Target, a phage integrase from Aeromonas (possibly a single domain of it): MIATEHNKEWVDLPADNRTLIELIELWWRYHGQTLKAGEAVRKKLHNIDAALRHPLARQMTRALFSEYRAQRLHAGRQPKTVNREQEMLGGVFSVLIDLGHYHHEHPLKEMKKVKLVERSMGYLTQDEISEVLAALSGDNLKVVKLCLATGAR

Starting design, an 87-residue minibinder: SNEEIIIAAFELFANDKEAFKAALRYLAKNNPRLYDIAFDTIYDYGSSLFKRQFEDDDDDDDDAEALKLFFEMEDLLDEIEAERRRQ

A model of the two together, with the target as the first chain:
């Protein structure tokens, strides 16, 4: 913060006693509404807050998020999913800091993402691509659904 | 191509969520390599949608609708992968 730009009004500097939900709603008010998918991101953020057990903003630490992330991974969530959740939540703090609505250190600043496990994509033959497309178009689904409905084995 | 797989997956999910689930379970059981490719293709595309919508000033209406749909698909994709890993 540049001292010459700081408003001369005194700001109470004790711990920020707002809830994480209050910060998420502030993000929605000033930024999330401008995103076409902002309402969907807001919903994801509310789910994260509930899973964190509705913390105060000052309780939203790297340690708290790291524990949440470990629990999500243990429950079977993908690394890309938890990394996206980290980006969403980090984005709330980044936006509010940038807009002057949050004055403490960003709790997830430079927090490393979960390492992604590489899967070899390799080359697909045209037959392999066609097999994936056939499964997704429902050609094989009709046969599978019929077998399940009749109990045939 | 990857684009064909993405279009097919999103259209199937949008029209019939149970059919989408059954298709991925069928691939996971009968051709795990192709399942991995379909799974990763969908996830990579969804991640790129999120980056464009959340981090960039690219306001394509189709991308926003696709991202909303991907968020619904994401929970189902994670559930299927978790089931597969337990076996």

The site is mostly helical. One side offers greasy residues such as V132, L136 and L141. The other has a hydrophobic patch around V41 and M88, with basic residues including K36, K44, R77, R84 and R119 spread around it. The binder's first two helices face the greasy side, its fourth faces the basic side, and its third spans both.

Every structure and binding outcome here is a computed prediction, with nothing measured. Each round makes substitutions in the reference, the best binder so far.

Problem: Round 1 is L12V/A64D. L12 in helix 1 rests on target L136 and L141, and A64 in helix 4 on target K36 and A37. Is the target held more firmly than by the reference?

Solution: No, less firmly, the prediction says. D64 hydrogen-bonds to the backbone of target A37, but the shorter V12 no longer reaches target L141, which may be the cost.

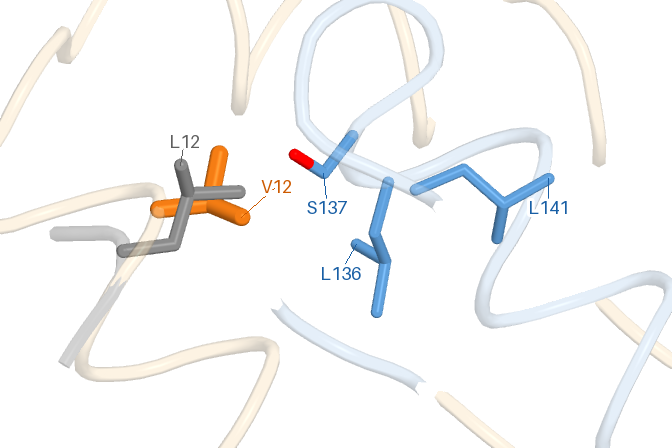
L12V beside target L136 and L141, with the old side chain gray, the new one orange and target residues blue. Throughout, dashed lines are the polar contacts of just the one model drawn; the text follows the consensus of the predictions, so the two can differ.

Problem: Round 2 is A8I/S47Q/F70W. A8 sits against target L136, while S47 hydrogen-bonds to target R84 and F70 leans on it. Is complex formation favoured or disfavoured?

Solution: Strongly disfavoured in the model, which cannot place the binder with confidence. All three side chains grow, so crowding is plausible, but there are no reliable contacts to check.

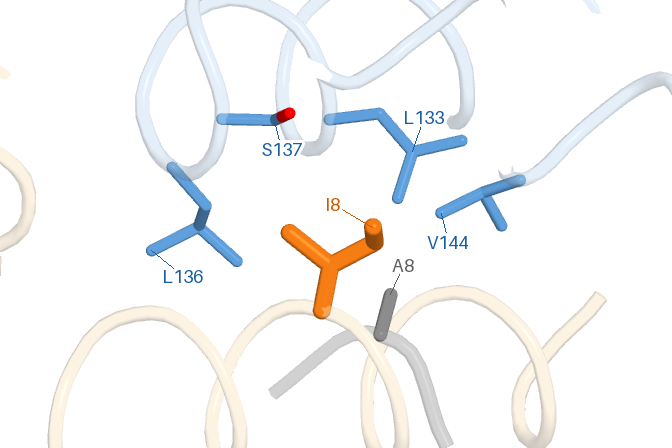
A8I with target L133, L136 and S137.

Problem: Round 3 tries L27V/K29Y in helix 2. L27 lies against target A135, and K29 has no lasting partner. Does this tend to improve or spoil binding?

Solution: It is predicted to spoil it. Y29 finds no partner either, and V27 only grazes target A135, suggesting that leucine's reach matters.

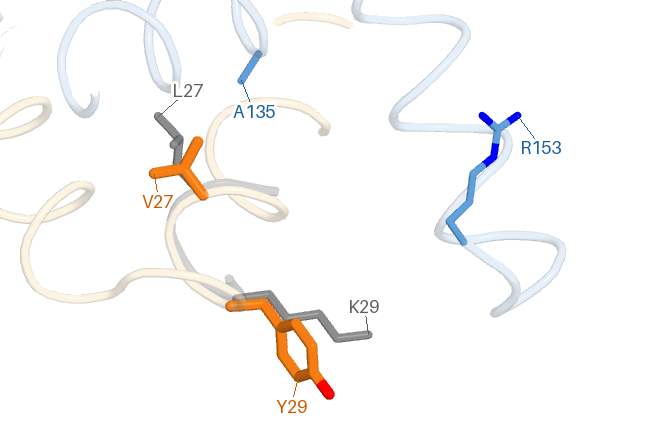
L27V/K29Y with target A135 and R153.

Problem: Round 4 is N31S/E55L. Loop residue N31 hydrogen-bonds to target E131, and E55 in helix 3 sits near target E87. Does the binder do better or worse?

Solution: Better, by prediction, and this becomes the reference. S31 gives up the hydrogen bond and L55 only brushes target E87. Removing the repulsion between two acids may outweigh the lost bond.

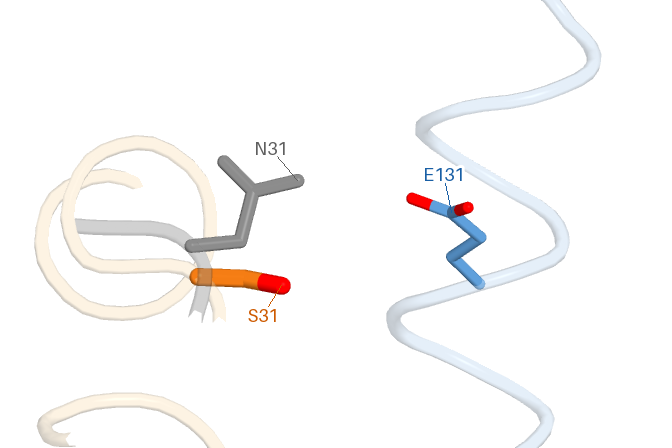
N31S with target E131.

Problem: Round 5 is F50P/R85Q. F50 in helix 3 covers target R84, E87 and M88, while R85 skims target G76. Does the grip become firmer?

Solution: No, the modelled grip is far weaker. Q85 loses touch, and P50 keeps target R84 and M88 but not E87. Proline lacks both the broad ring and the backbone NH that a helix uses, making it the likelier culprit.

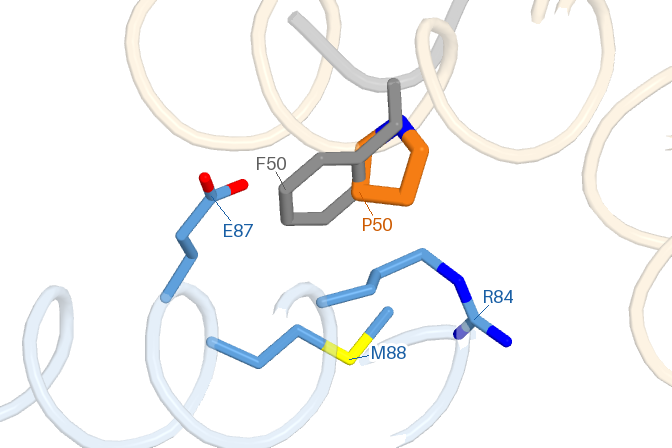
F50P with target R84, E87 and M88.

Problem: Round 6 is F39R/K68Q/D75Q. F39 rests on target Q78. In helix 4, K68 grazes target K36, A37 and A40, and D75 grazes target K44 and R77. Do these favour the complex?

Solution: They are predicted to disfavour it heavily. R39 and Q75 make no lasting contact, and Q68 slips off target A40. Losing an acid beside basic target residues could hurt, though no substitution is tested alone.

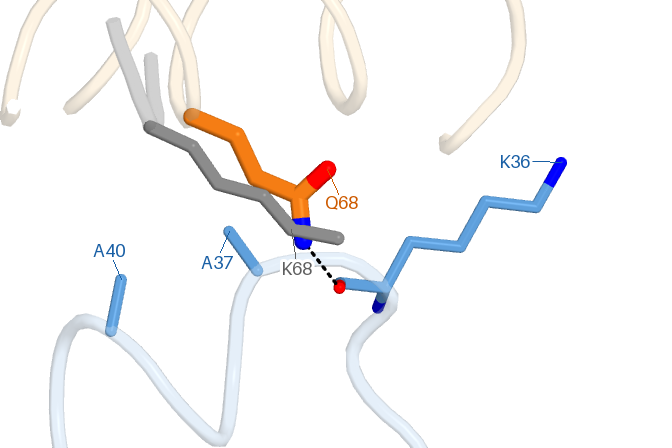
K68Q with target K36, A37 and A40.

Problem: Round 7 is N2L/L24F/E81D. N2 has no regular partner, L24 just reaches target L136, and E81 lightly touches target Q78 and R119. Is binding improved or spoiled?

Solution: Predicted binding improves, and all three carry forward. L2 settles on target L124 and F24 on target L136, while D81 hydrogen-bonds to target Q78 and forms a salt bridge with target R119. Better hydrophobic cover and polar pairing could both contribute.

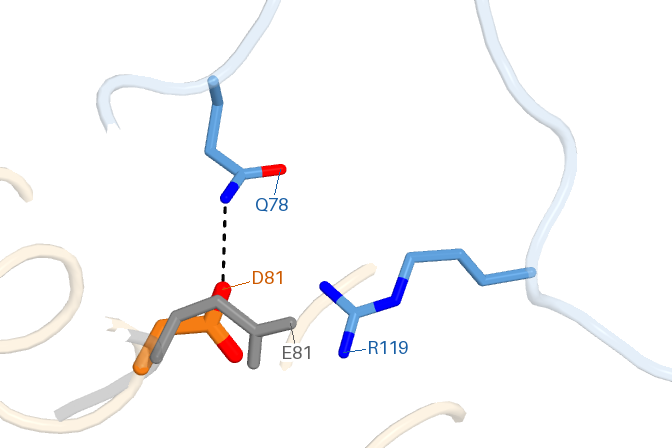
E81D with target Q78 and R119.

Problem: Round 8 is A8M/L55M/E74L. A8 meets target L136, L55 brushes target E87, and E74 hydrogen-bonds to target T81 and pairs with target R84. Is binding better or worse than the reference's?

Solution: Far worse in the prediction, with no trustworthy placement of the binder. A larger residue at position 8 again accompanies this result, hinting at a tight space, but removing the acid at 74 could also be responsible.

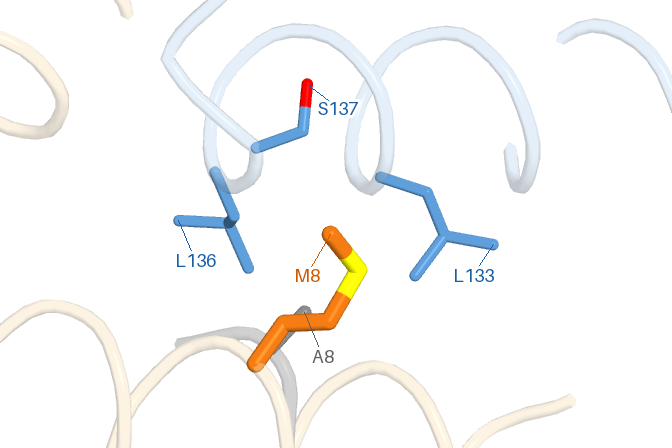
A8M with target L133, L136 and S137.

Problem: Round 9 is F24V/D59W. F24 lies on target L136, and loop residue D59 touches target K36, with a backbone hydrogen bond. Is the target bound more firmly?

Solution: No, much less firmly, as computed. W59 keeps those contacts but lacks a charge to complement the lysine, and V24 seems too short to reach the target. Binder F54 also loses target M88 and G91.

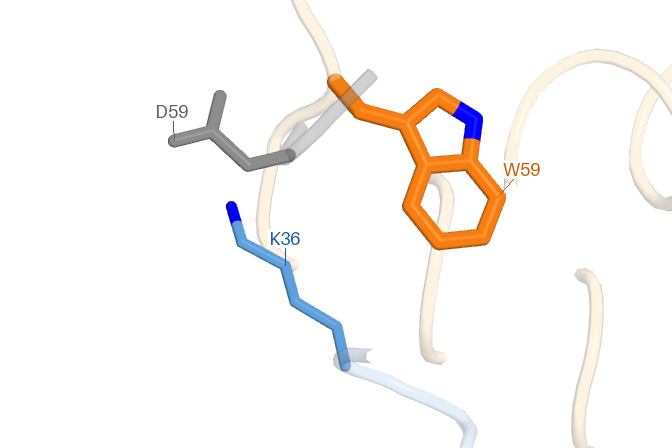
D59W with target K36, the old binder laid onto the new pose.

Problem: Round 10 is R33W/D36E/D59K. In helix 3, R33 pairs with target E128 and bonds to the backbone of target Y123, and D36 pairs with target R119. D59 holds target K36. Is complex formation helped or hindered?

Solution: Greatly hindered in the model. The binder shifts, and helix 1 loses target V132, L133 and L136. E36 keeps its salt bridge, but W33 moves to target L124 and K59 to the backbone of target T34. Giving up complementary charges at 33 and 59 is a plausible cause.

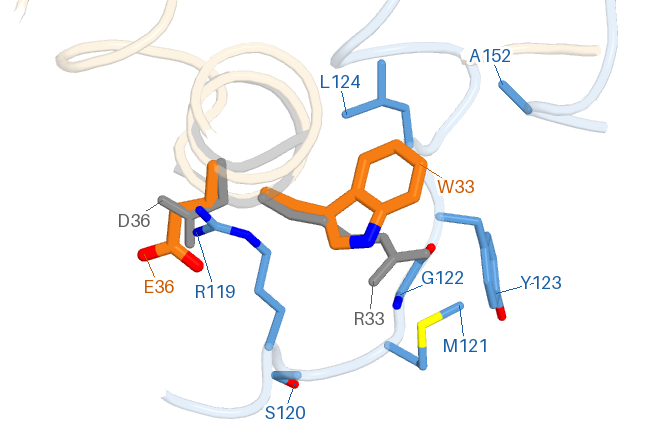
R33W/D36E with target R119, Y123 and L124, the old binder laid onto the new pose.

Problem: Round 11 is A23N/F50P. A23 in helix 2 skims target A135 and L136, and F50 covers target R84, E87 and M88. Does the pair improve or spoil binding?

Solution: It spoils predicted binding badly. N23 bonds to the backbone of target A135, but the pose moves and P50 loses steady contact. With round 5, this points toward proline as the problem.

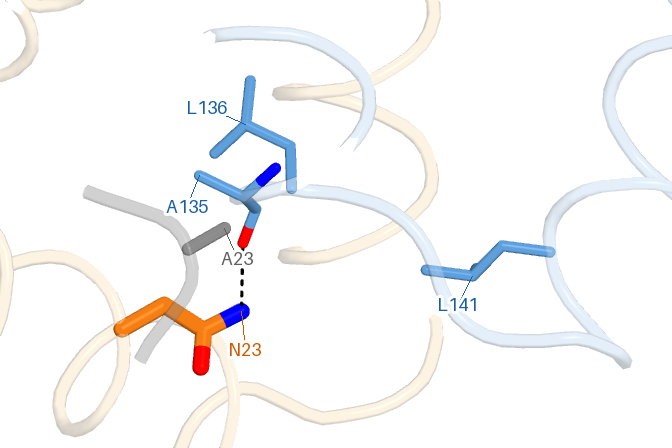
A23N with target A135, L136 and L141.

Problem: Round 12 is L12A/F71M. L12 touches target L136, and F71 in helix 4 sits on target A40, K44 and M88. Is the result a better or worse binder?

Solution: A far worse one, computationally. Both positions keep their partners and M71 adds target V41, so the contacts don't explain the drop. Smaller or floppier side chains may simply fill the space less well.

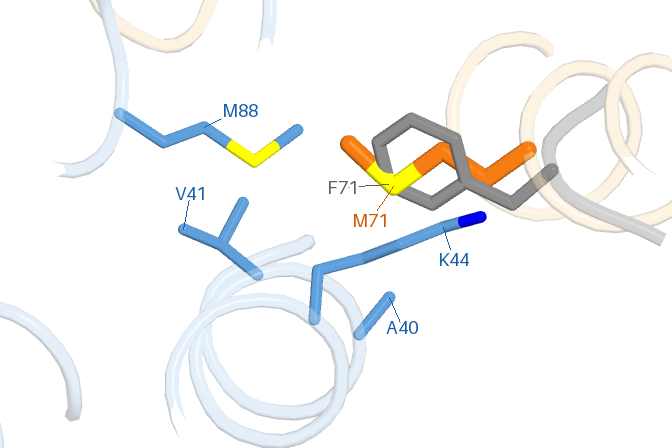
F71M with target A40, V41, K44 and M88.

Problem: Round 13 is F39R/A82E/R85A. F39 lies on target Q78 and R119, A82 has no steady partner, and R85 bonds to the backbone of target G76. Does the hold tighten?

Solution: Yes, the predicted hold is firmer, giving a new reference. E82 forms a salt bridge with target R77, A85 only skims the surface, and R39 keeps target Q78 despite the like charge of target R119. F39R also appeared in round 6, so the gain may come from making the end of helix 4 more acidic.

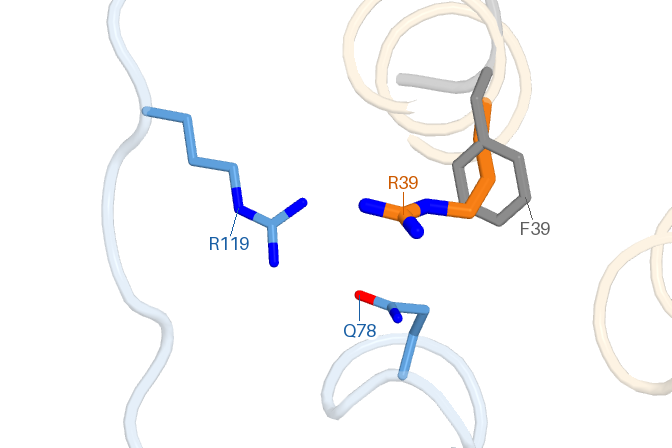
F39R with target Q78 and R119.

Problem: Round 14 is R33L/D40S/F71I. R33 pairs with target E128, D40 grazes target Q78, and F71 spans target A40, V41, K44 and M88. Is the complex favoured or disfavoured?

Solution: Disfavoured, according to the model. L33 cannot form the salt bridge, S40 only brushes target M121, and I71 retains just target A40. The lost charge pair and the lost ring are both reasonable suspects.

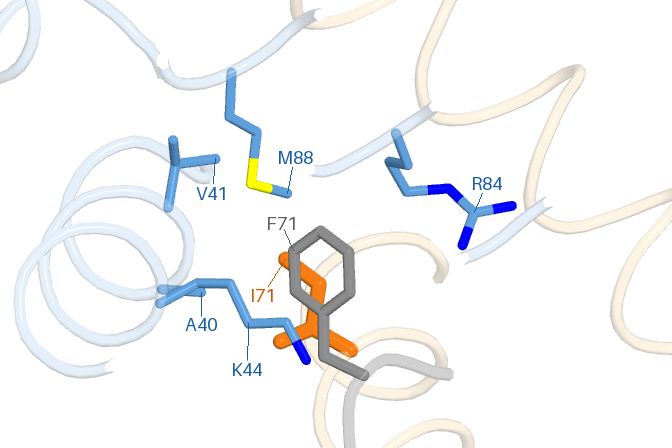
F71I with target A40, V41, K44 and M88.

Problem: Round 15 is N15G/R39F/A64S. N15 in helix 1 has no lasting contact, R39 rests on target Q78 near target R119, and A64 touches target K36. Does binding tend to improve or suffer?

Solution: It is expected to suffer greatly. Yet F39 regains target R119 and S64 adds target A37, so the contacts offer little explanation. Glycine may loosen helix 1, and serine also favours helices less than alanine does.

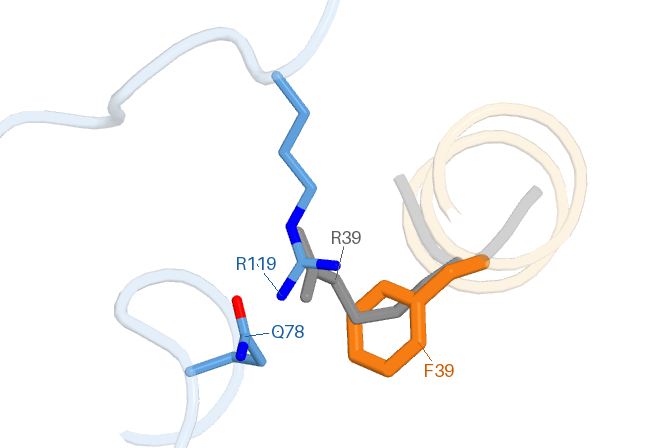
R39F with target Q78 and R119.

Problem: Round 16 is I7D/D78N. I7 in helix 1 has no steady partner, while D78 in helix 4 forms a salt bridge with target R77. Better or worse than the reference?

Solution: Better, as modelled, and both are kept. N78 still lies against target R77 without the salt bridge, and D7 stays clear of the target. The contacts don't account for the gain, though aspartate may suit position 7 if it faces solvent.

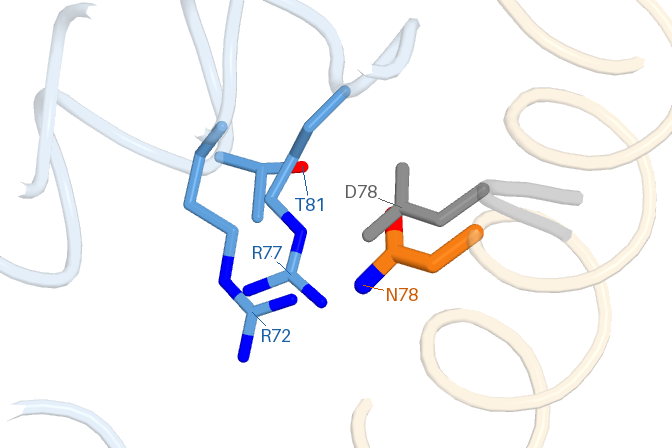
D78N with target R72, R77 and T81.

Problem: Round 17 is S47T/D56E/K68R. S47 hydrogen-bonds to target R84, D56 has no regular contact, and K68 grazes target K36, A37 and A40. Is the target held more firmly?

Solution: No, about as firmly in the prediction, so the reference stays. T47 keeps the hydrogen bond, E56 remains unpartnered, and R68 bonds to the backbone of target K36. Each preserves the old chemistry, which probably explains the tie.

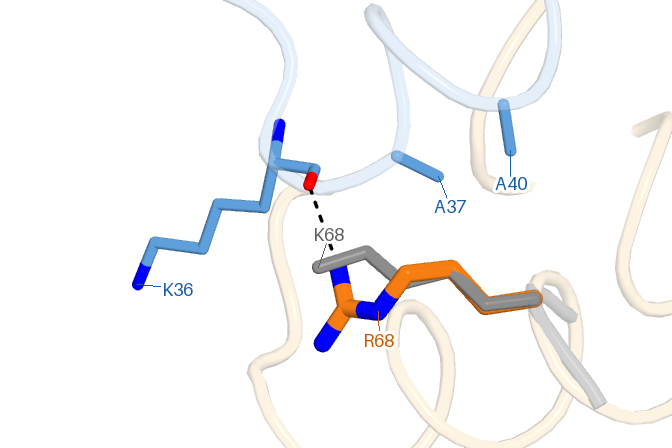
K68R with target K36, A37 and A40.

Problem: Round 18 is A22L/R39E/F54L. A22 skims target V144, K145 and L148, R39 rests on target Q78, and F54 in helix 3 nestles among target W27, L35, V41, M88 and G91. Is complex formation favoured?

Solution: No, it is computed to be disfavoured. L22 reaches target L148 and E39 hydrogen-bonds to target Q78, but L54 keeps only target L35 and V41. Underfilling that pocket likely outweighs the gains.

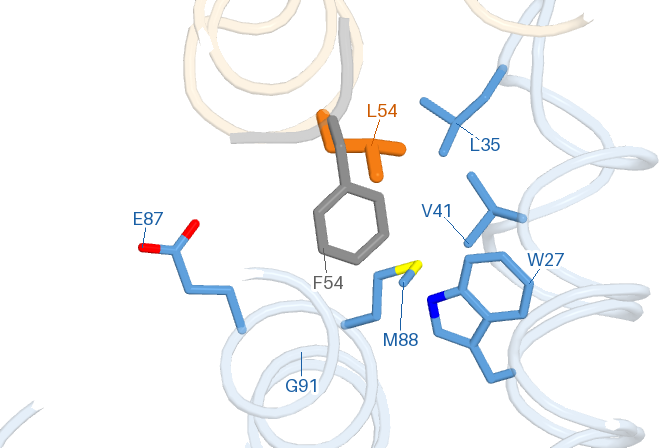
F54L with target W27, L35, V41, M88 and G91.

The best design overall comes from round 16 and carries N2L/I7D/L24F/N31S/F39R/E55L/D78N/E81D/A82E/R85A. Its modelled interface is confident, and it is predicted to bind far better than the start.

Final design: SLEEIIDAAFELFANDKEAFKAAFRYLAKNSPRLYDIARDTIYDYGSSLFKRQFLDDDDDDDDAEALKLFFEMEDLLNEIDEERARQ

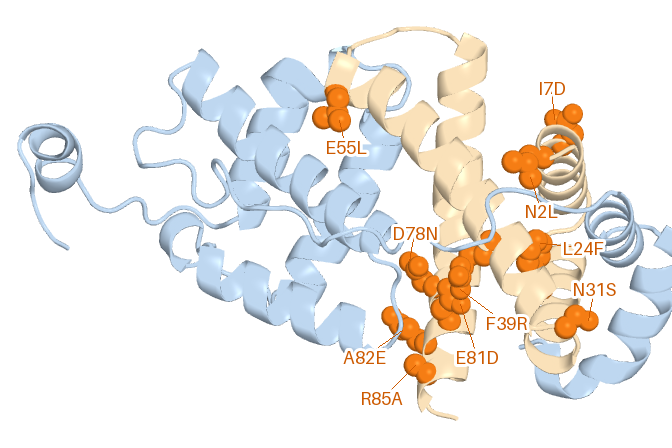
The final complex, with the target pale blue, the binder pale orange and side chains that differ from the start as orange spheres.

So what does this target want? Substitutions always came in groups, so lessons about single positions are inferences. On the greasy side, the predictions favour full-sized hydrophobic residues at binder positions 2, 12, 24 and 27, with a small alanine at 8 against target L136. Around target M88, they favour phenylalanine at binder positions 50, 54 and 71.

Among polar positions, they favour acids at 59, 74, 75 and 82 facing the target's lysines and arginines, a small hydroxyl at 47 for target R84, and arginine at 33 for target E128. Not every salt bridge seems necessary, since the best design has a neutral residue at 78. The predictions argue against an acid at 55 beside target E87, extra bulk at 8, proline or glycine within the helices, and trimming the side chains that fill the hydrophobic patches.